# Designing a minibinder for an Acinetobacter AMP-binding enzyme domain

The target is the AMP-binding enzyme C-terminal domain-containing protein from Acinetobacter Taxon 24D, possibly just one domain of it.

Target sequence: MYPNEIEAILAEHPDVIEAAVIGIPDEHTEESLKAFITSSNPNLSSDHMIKHCKENLTAYKVPKFIEILNGLPKSTVGKILQTELRQRE

Starting binder: SLPRYRFVLSYTDEDGRRVTVDIERPAANVIAHPNGDLVVYKIYDENGKLEYVVNFFKDEDGEWRPLRIYRRPGVRAEDVDARAERLDADDDQ

Predicted complex (target, then binder):
């Protein structure tokens, strides 16, 4: 699982501001990837971003889900809080 | 045309090696909402291809601090450092 590579691919999109990728449990694969992004374009869709990933990543690295948020949860020192992202499920 | 900046970036690559670069590049930036506490630089190479994305956040004291560097094939999130200085072509004559 390569969350830093997937985050870099997501961040390459001109409308993507921040990206974070986490692993989630999945019945079929034991583990799936979920991405969270923030966007400068209110019309950006999850389907468009999945297509972007498919064009730039091998199939097993493509996130199963992409959620677009207004902001990623951060600590008081600015670190993205992955535990809060996991709790959104 | 995009403005040019000097960037000094320090990060750990996916192999665990520490990398420092001091580069001059065209870049676009945006201050992200809702709080205006994030600035993002999209940094392009000499061929116009995206090379780096660098995020700064505004801390409680109002100081801009480096938050994250993104680059293929991956950059570790911890221990990043970054500086950005806008260069003005008219001032560099």
């Amino acid at each position: 699982m390569y969350p830093n590579e997937i985050e870099a691919i997501l961040a390459e999109h001109p409308d993507v501001i921040e990206a974070a990728v986490i692993g989630i449990p999945d019945e079929h694969t034991e583990e799936s990837l979920k991405a969270f992004i923030t966007s400068s374009n209110p019309n950006l869709s999850s389907d468009h971003m999945i297509k972007h990933c498919k064009e730039n990543l091998t199939a097993y690295k493509v996130p199963k889900f992409i959620e677009i948020l207004n902001g990623l949860p951060k600590s008081t020192v600015g670190k993205i809080l992955q535990t809060e992202l996991r709790q959104r499920e | 045309s995009l403005p040019r900046y000097r960037f000094v970036l320090s990060y750990t690559d996916e192999d665990g090696r520490r990398v420092t670069v001091d580069i001059e590049r065209p870049a676009a930036n945006v201050i992200a909402h809702p709080n205006g506490d994030l600035v993002v630089y999209k940094i392009y190479d000499e061929n116009g291809k995206l090379e780096y994305v660098v995020n700064f956040f505004k801390d409680e004291d109002g100081e801009w601090r480096p938050l994250r560097i993104y680059r293929r094939p991956g950059v570790r999130a911890e221990d990043v450092d970054a500086r950005a200085e806008r260069l003005d072509a008219d001032d560099d004559q």

Every structure and outcome here is a computed prediction, not a laboratory measurement.

## The binder's third strand and loops

Problem: We need a binder at least as good as the starting one. Does P34K with P73T clear that bar?

Solution: No, its predicted binding falls short. The binder's Pro34, in strand 3, and Pro73, in a loop, only graze target Asn70 and Glu5, and neither replacement makes a lasting contact. The pose shifts, and binder Arg68 loses its salt bridge to target Glu7. The rigid prolines may help hold the binder's shape.

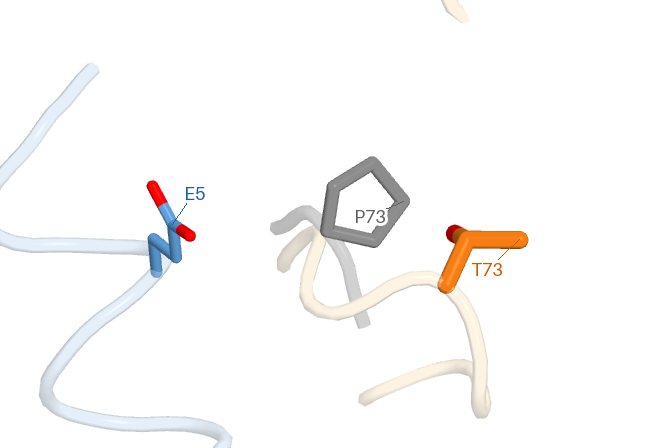
P73T near target Glu5, with the old side chain gray, the new one orange and target residues blue. Throughout, dashed lines are the polar contacts of just the one model drawn; only those that persist from model to model count as bonds in the text.

Problem: We can only afford mutations that improve binding. Does N35H qualify?

Solution: It qualifies; predicted binding goes up. The binder's Asn35, in strand 3, has no stable contact. Histidine rests against target Ile17 and hydrogen-bonds to the backbone of target Asn70, so its polar ring seems to serve both purposes. The pose shifts, adding hydrogen bonds from binder Tyr70 to target Glu7 and from the binder's Gly74 backbone to target Glu12. We keep N35H.

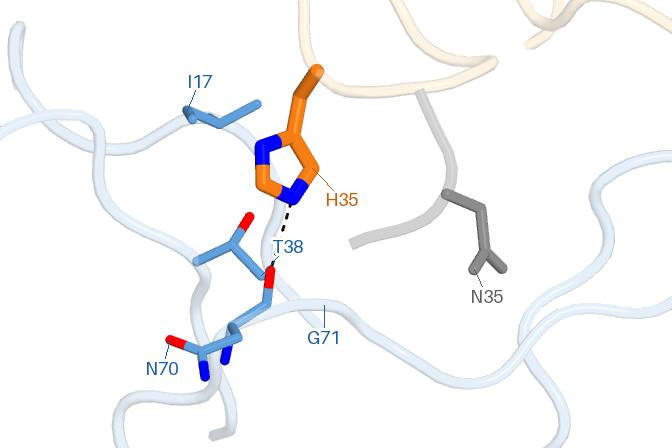
N35H, overlaid, with target Ile17, Thr38, Asn70 and Gly71.

Problem: In which direction does L50R with G74W push binding?

Solution: Downward, the prediction says. Both sit in binder loops. Arg50 lies against target Glu12 as leucine does, without forming a salt bridge. Trp74 covers target Ile9 and Glu12 but gives up glycine's backbone hydrogen bond, which may matter more than the added surface.

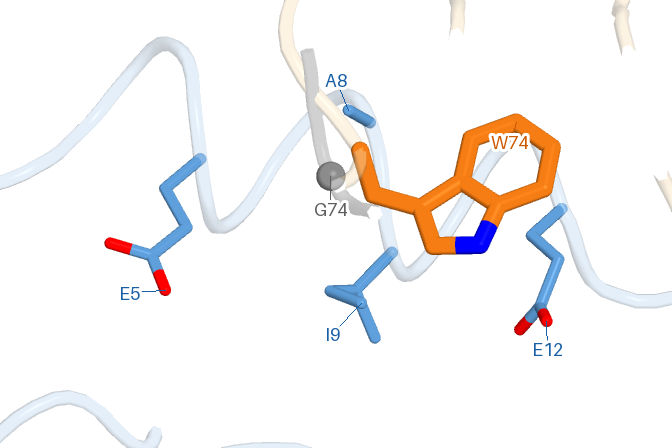
G74W with target Glu5, Ala8, Ile9 and Glu12.

## The sheet and loop facing the target's helix

Problem: Does F57M with Y70R hold its own against the best design so far?

Solution: No, it is predicted to fall far short, with no reliable pose. The binder's Phe57, in strand 5, lies on the target loop at Lys74, Val77 and Gly78. Its Tyr70, in strand 6, covers Glu7, Ala8 and Ala11 on the target's helix. Flexible chains may be poor substitutes for these flat rings, though we cannot separate the two mutations.

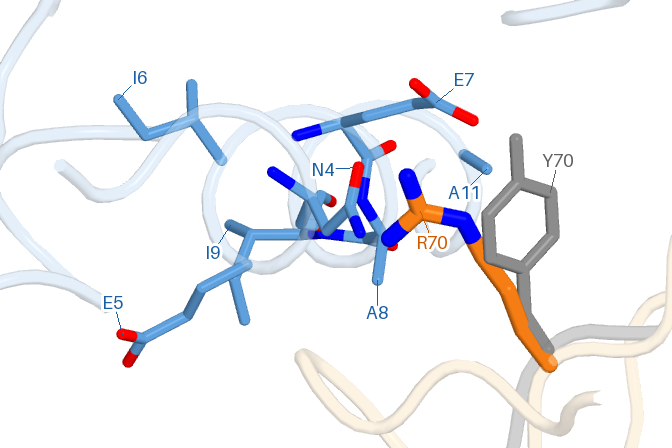
Y70R, overlaid, with target residues including Glu7, Ala8 and Ala11.

Problem: If only improvements are worth making, does G74D qualify?

Solution: It doesn't; predicted binding drops sharply. The binder's Asp74 touches target Ile9, but the backbone hydrogen bond disappears and a negative charge now sits beside target Glu12. Repulsion plausibly compounds the lost bond.

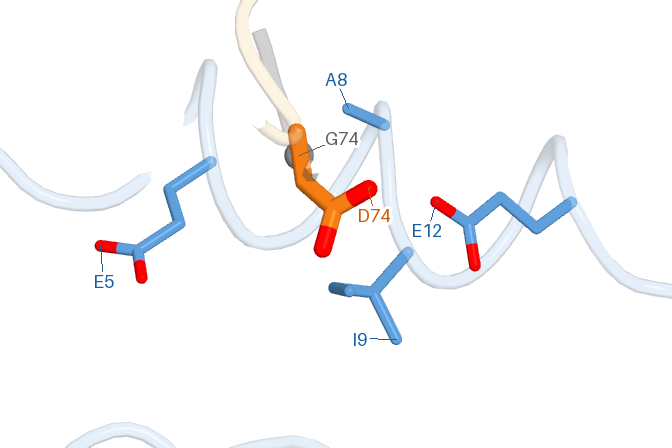
G74D with target Glu5, Ala8, Ile9 and Glu12.

Problem: Which way does L38A with K42E move binding?

Solution: Far downward in the prediction, which finds no dependable pose. Both sit in binder strand 4. Leu38 rests on target Glu18, while Lys42 hydrogen-bonds to the backbone of target Ala11, His13 and Val16. Backbone oxygens at a helix's end welcome a positive hydrogen-bond donor, and glutamate is neither positive nor a donor. That is a likely cause, though shortening Leu38 may contribute.

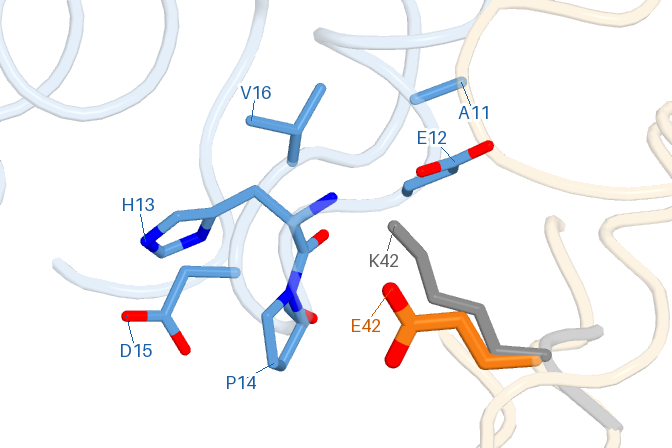
K42E, overlaid, with target Ala11 through Val16.

Problem: Is H33L with W64Y at least as good as the best design so far?

Solution: Yes, and it is predicted to surpass it. In binder strand 3, Leu33 gives up histidine's hydrogen bond to the backbone of target Pro14 but stays against target Ile17, a natural partner for a nonpolar side chain. Neither tryptophan nor tyrosine at binder position 64, in strand 6, steadily meets the target. Leucine is the tempting explanation, but it is not tested alone. Both mutations carry forward.

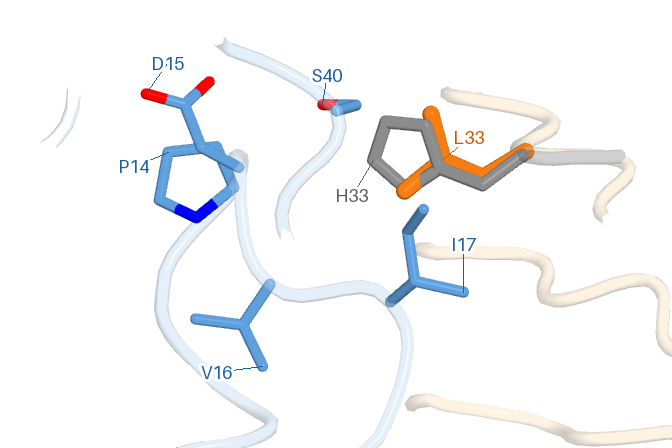
H33L with target Pro14, Asp15, Val16, Ile17 and Ser40.

Problem: Our budget covers only gains in binding. Does Y70N earn a place?

Solution: It doesn't; modelled binding falls steeply. The binder's Asn70 finds a hydrogen bond to target Glu12, but tyrosine's bond to Glu7 and its cover over the helix are gone. Binder Arg76 also loses its hold on target Asn4 and Glu7. This lone mutation suggests that a small polar group cannot replace the ring.

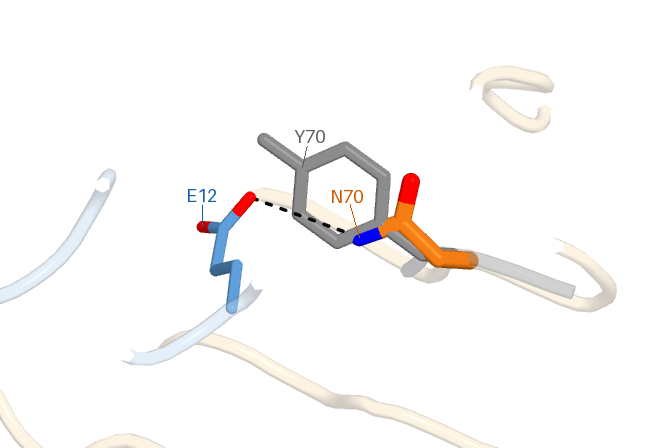
Y70N, overlaid, with target Glu12.

Problem: Where does G74D with V75A take binding?

Solution: A long way down, as computed. Binder loop position 75 only brushes target Ala8, whether valine or alanine. Asp74 now has no lasting contact, so repulsion may not be the whole story. Every replacement of binder Gly74 loses the backbone bond to target Glu12, suggesting that the loop needs glycine's conformational freedom.

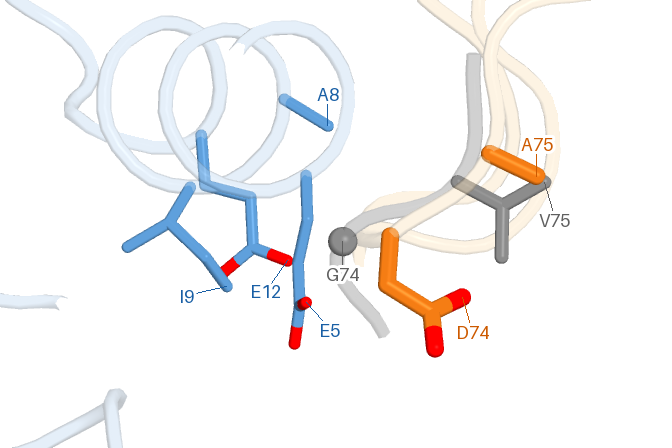
G74D and V75A with target Glu5, Ala8, Ile9 and Glu12.

## The contacts around target Ile17 and Glu7

Problem: Does H35F with L67R reach the bar set by the best design so far?

Solution: No, it is predicted to miss widely. The binder adopts a different pose. Phe35 leaves histidine's site by target Ile17, Thr38 and Asn70 for the helix at Asn4, Glu7, Ala8 and Ala11. Arg67, in binder strand 6, trades leucine's faint touch on target Gly78 for a salt bridge to Glu5. These new contacts apparently do not make up for the old arrangement.

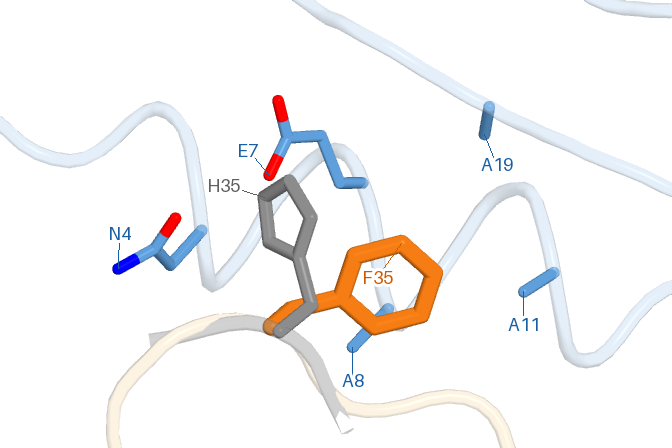
H35F, overlaid, with target Asn4, Glu7, Ala8, Ala11 and Ala19.

Problem: We will pay only for better binding. Does R68S with R72K qualify?

Solution: It doesn't; expected binding is much weaker. Ser68, in binder strand 6, loses arginine's salt bridge to target Glu7, and Lys72, in the loop, loses a light touch on target Glu12. Binder Tyr70 also stops resting on target Glu7 and Ala11. The arginines may both complement the acidic helix and steady the tyrosine.

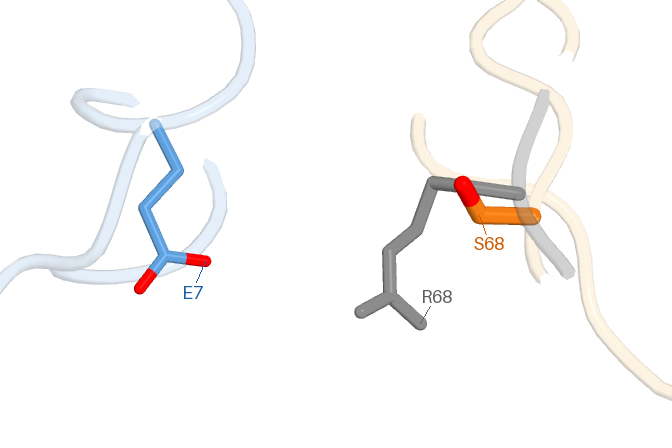
R68S with target Glu7.

Problem: In which direction does L33I push binding?

Solution: Downward, by prediction. The binder's Ile33 still meets target Ile17, but the pose shifts. Despite new contacts elsewhere, binder His35 loses its bond to target Asn70, and binder Phe57 leaves target Lys74. Isoleucine branches closer to the backbone than leucine, so shape seems to count along with nonpolar character.

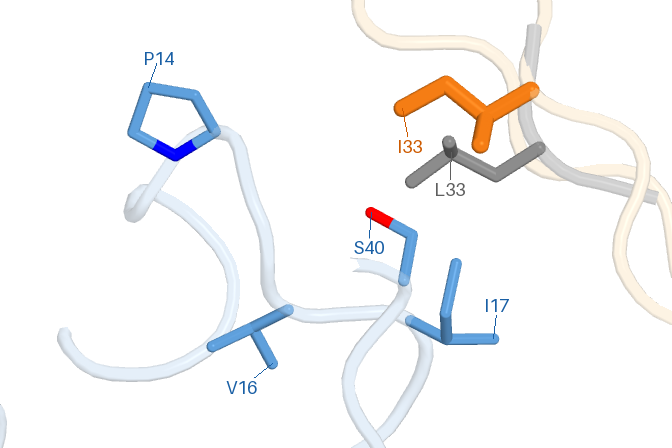
L33I with target Pro14, Val16, Ile17 and Ser40.

Problem: Does L38Y with F57W measure up to the best design so far?

Solution: No, its computed binding is far weaker. Binder Tyr38 contacts target Lys74 in place of leucine's partner, Glu18. Binder Trp57 keeps target Val77 and Gly78 but swaps Lys74 for Thr76, and binder Arg68 loses its salt bridge to target Glu7. The larger rings may unsettle the fit beside this target loop.

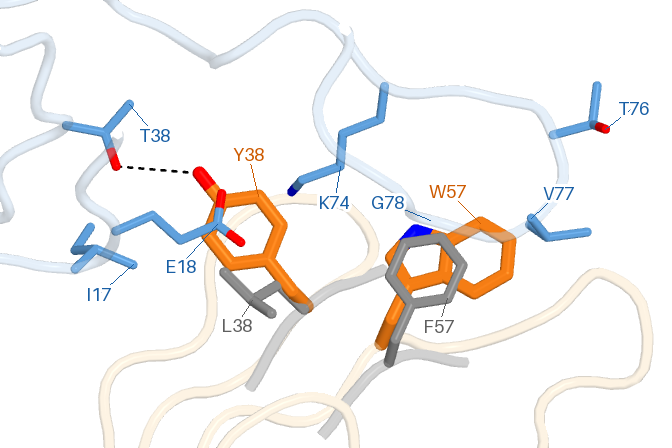
F57W and L38Y with target residues including Glu18, Lys74, Thr76, Val77 and Gly78.

Problem: If a mutation must improve binding, does H35N qualify?

Solution: It doesn't; predicted binding goes down. Restoring the binder's asparagine removes the contacts with target Ile17 and Thr38 and the bond to target Asn70. Binder Leu33 also slips off target Ile17. The reversal supports histidine's value in this later design too.

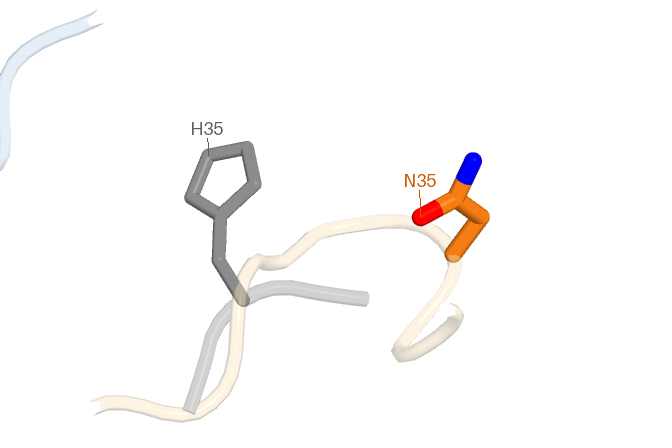
H35N, overlaid, with no target residue close enough to draw.

## The target's helix and the Pro14 loop

Problem: Which way does Y70N with R76W send binding?

Solution: Steeply downward in the model. The binder's Asn70 only skims target Ala8 and Glu12. Trp76, in the binder loop, spreads over target Asn4, Glu7, Ala8 and Ala11, but lacks arginine's hydrogen bond to Asn4 and salt bridge to Glu7. Covering tyrosine's patch with another ring seems insufficient without those polar bonds.

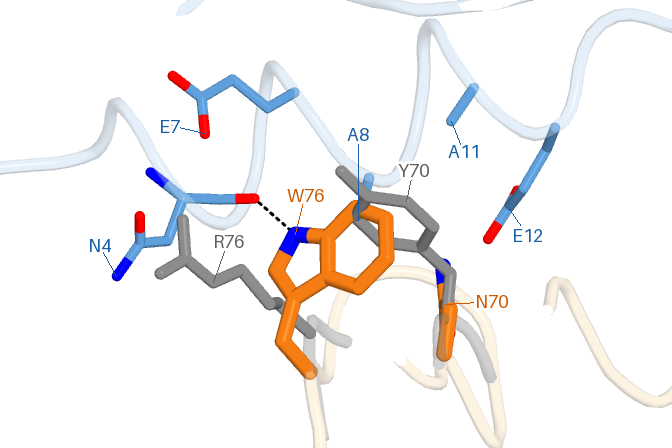
R76W and Y70N with target Asn4, Glu7, Ala8, Ala11 and Glu12.

Problem: Can Y44L with L50F at least match the best design so far?

Solution: No, it is predicted to fall well short, and no trustworthy pose emerges. The binder's Tyr44, in strand 4, only grazes target Pro14, while Leu50 rests on target Glu12. Such modest contacts do not explain so large a loss.

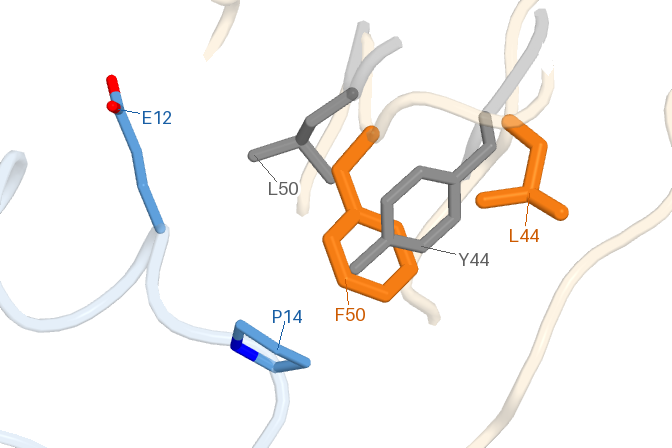
L50F and Y44L, overlaid, with target Glu12 and Pro14.

Problem: With funds only for improvements, does P34R with A77L qualify?

Solution: It qualifies; predicted binding rises. Neither binder position, 34 in strand 3 or 77 in the loop, holds a lasting target contact before or after. Binder Arg72 settles against target Glu12, so any benefit is probably indirect. Proline is evidently not essential at position 34. We keep both mutations.

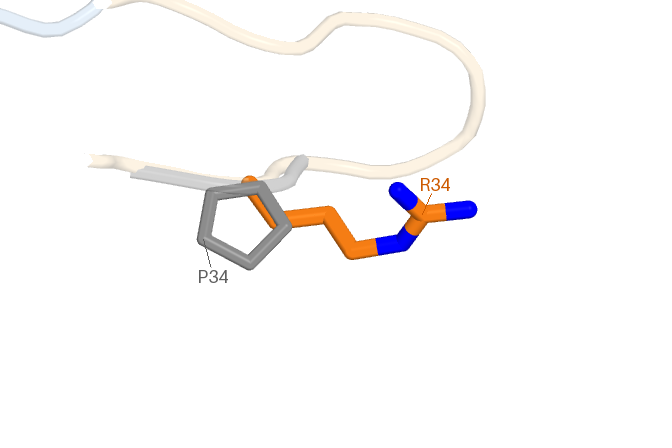
P34R, with no target residue close enough to draw.

Problem: In which direction does I31F with Y70V move binding?

Solution: Sharply downward in the prediction, with no reliable pose. The binder's Ile31, in strand 3, sits against target Pro14, where phenylalanine might be too bulky. Val70 has neither tyrosine's broad ring nor its hydroxyl for target Glu7. The result fits the other replacements of binder Tyr70, though either mutation could contribute.

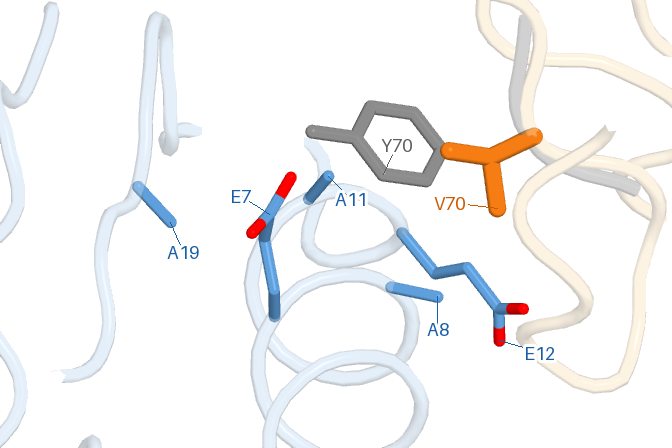
Y70V, overlaid, with target Glu7, Ala8, Ala11, Glu12 and Ala19.

## The whole interface

The best design overall carries H33L, P34R, N35H, W64Y and A77L. It has a confidently modelled interface and is predicted to bind far better than the starting binder.

Final binder: SLPRYRFVLSYTDEDGRRVTVDIERPAANVIALRHGDLVVYKIYDENGKLEYVVNFFKDEDGEYRPLRIYRRPGVRLEDVDARAERLDADDDQ

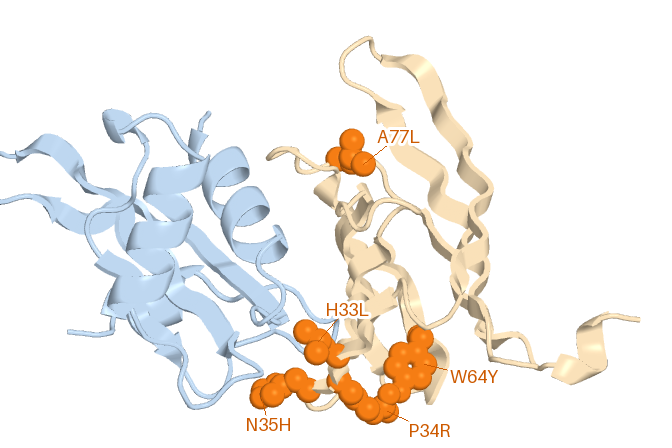
The final complex, with the target pale blue, the binder pale orange and side chains that differ from the start as orange spheres.

Against the target's acidic helix, the predictions favor binder Tyr70, with its ring over Ala8 and Ala11 and its hydroxyl at Glu7. They favor arginines around it at binder positions 68, 72 and 76, glycine at 74 for the backbone bond to target Glu12, and a positive donor, Lys42, at the helix's end.

Around target Ile17, they favor the binder's nonpolar Leu33 and Val40, with His35 adding a bond to the backbone of target Asn70. The favored design also keeps binder Ile31 on target Pro14, Leu38 on Glu18, Leu50 on Glu12, and Phe57 on the loop at Val77 and Gly78.

The predictions most clearly disfavor a small polar residue at binder position 70, aspartate at 74, isoleucine at 33 and asparagine at 35, each tested alone. Paired mutations also caution against an acid at 42, larger rings at 38 and 57, and trading polar bonds for bulk.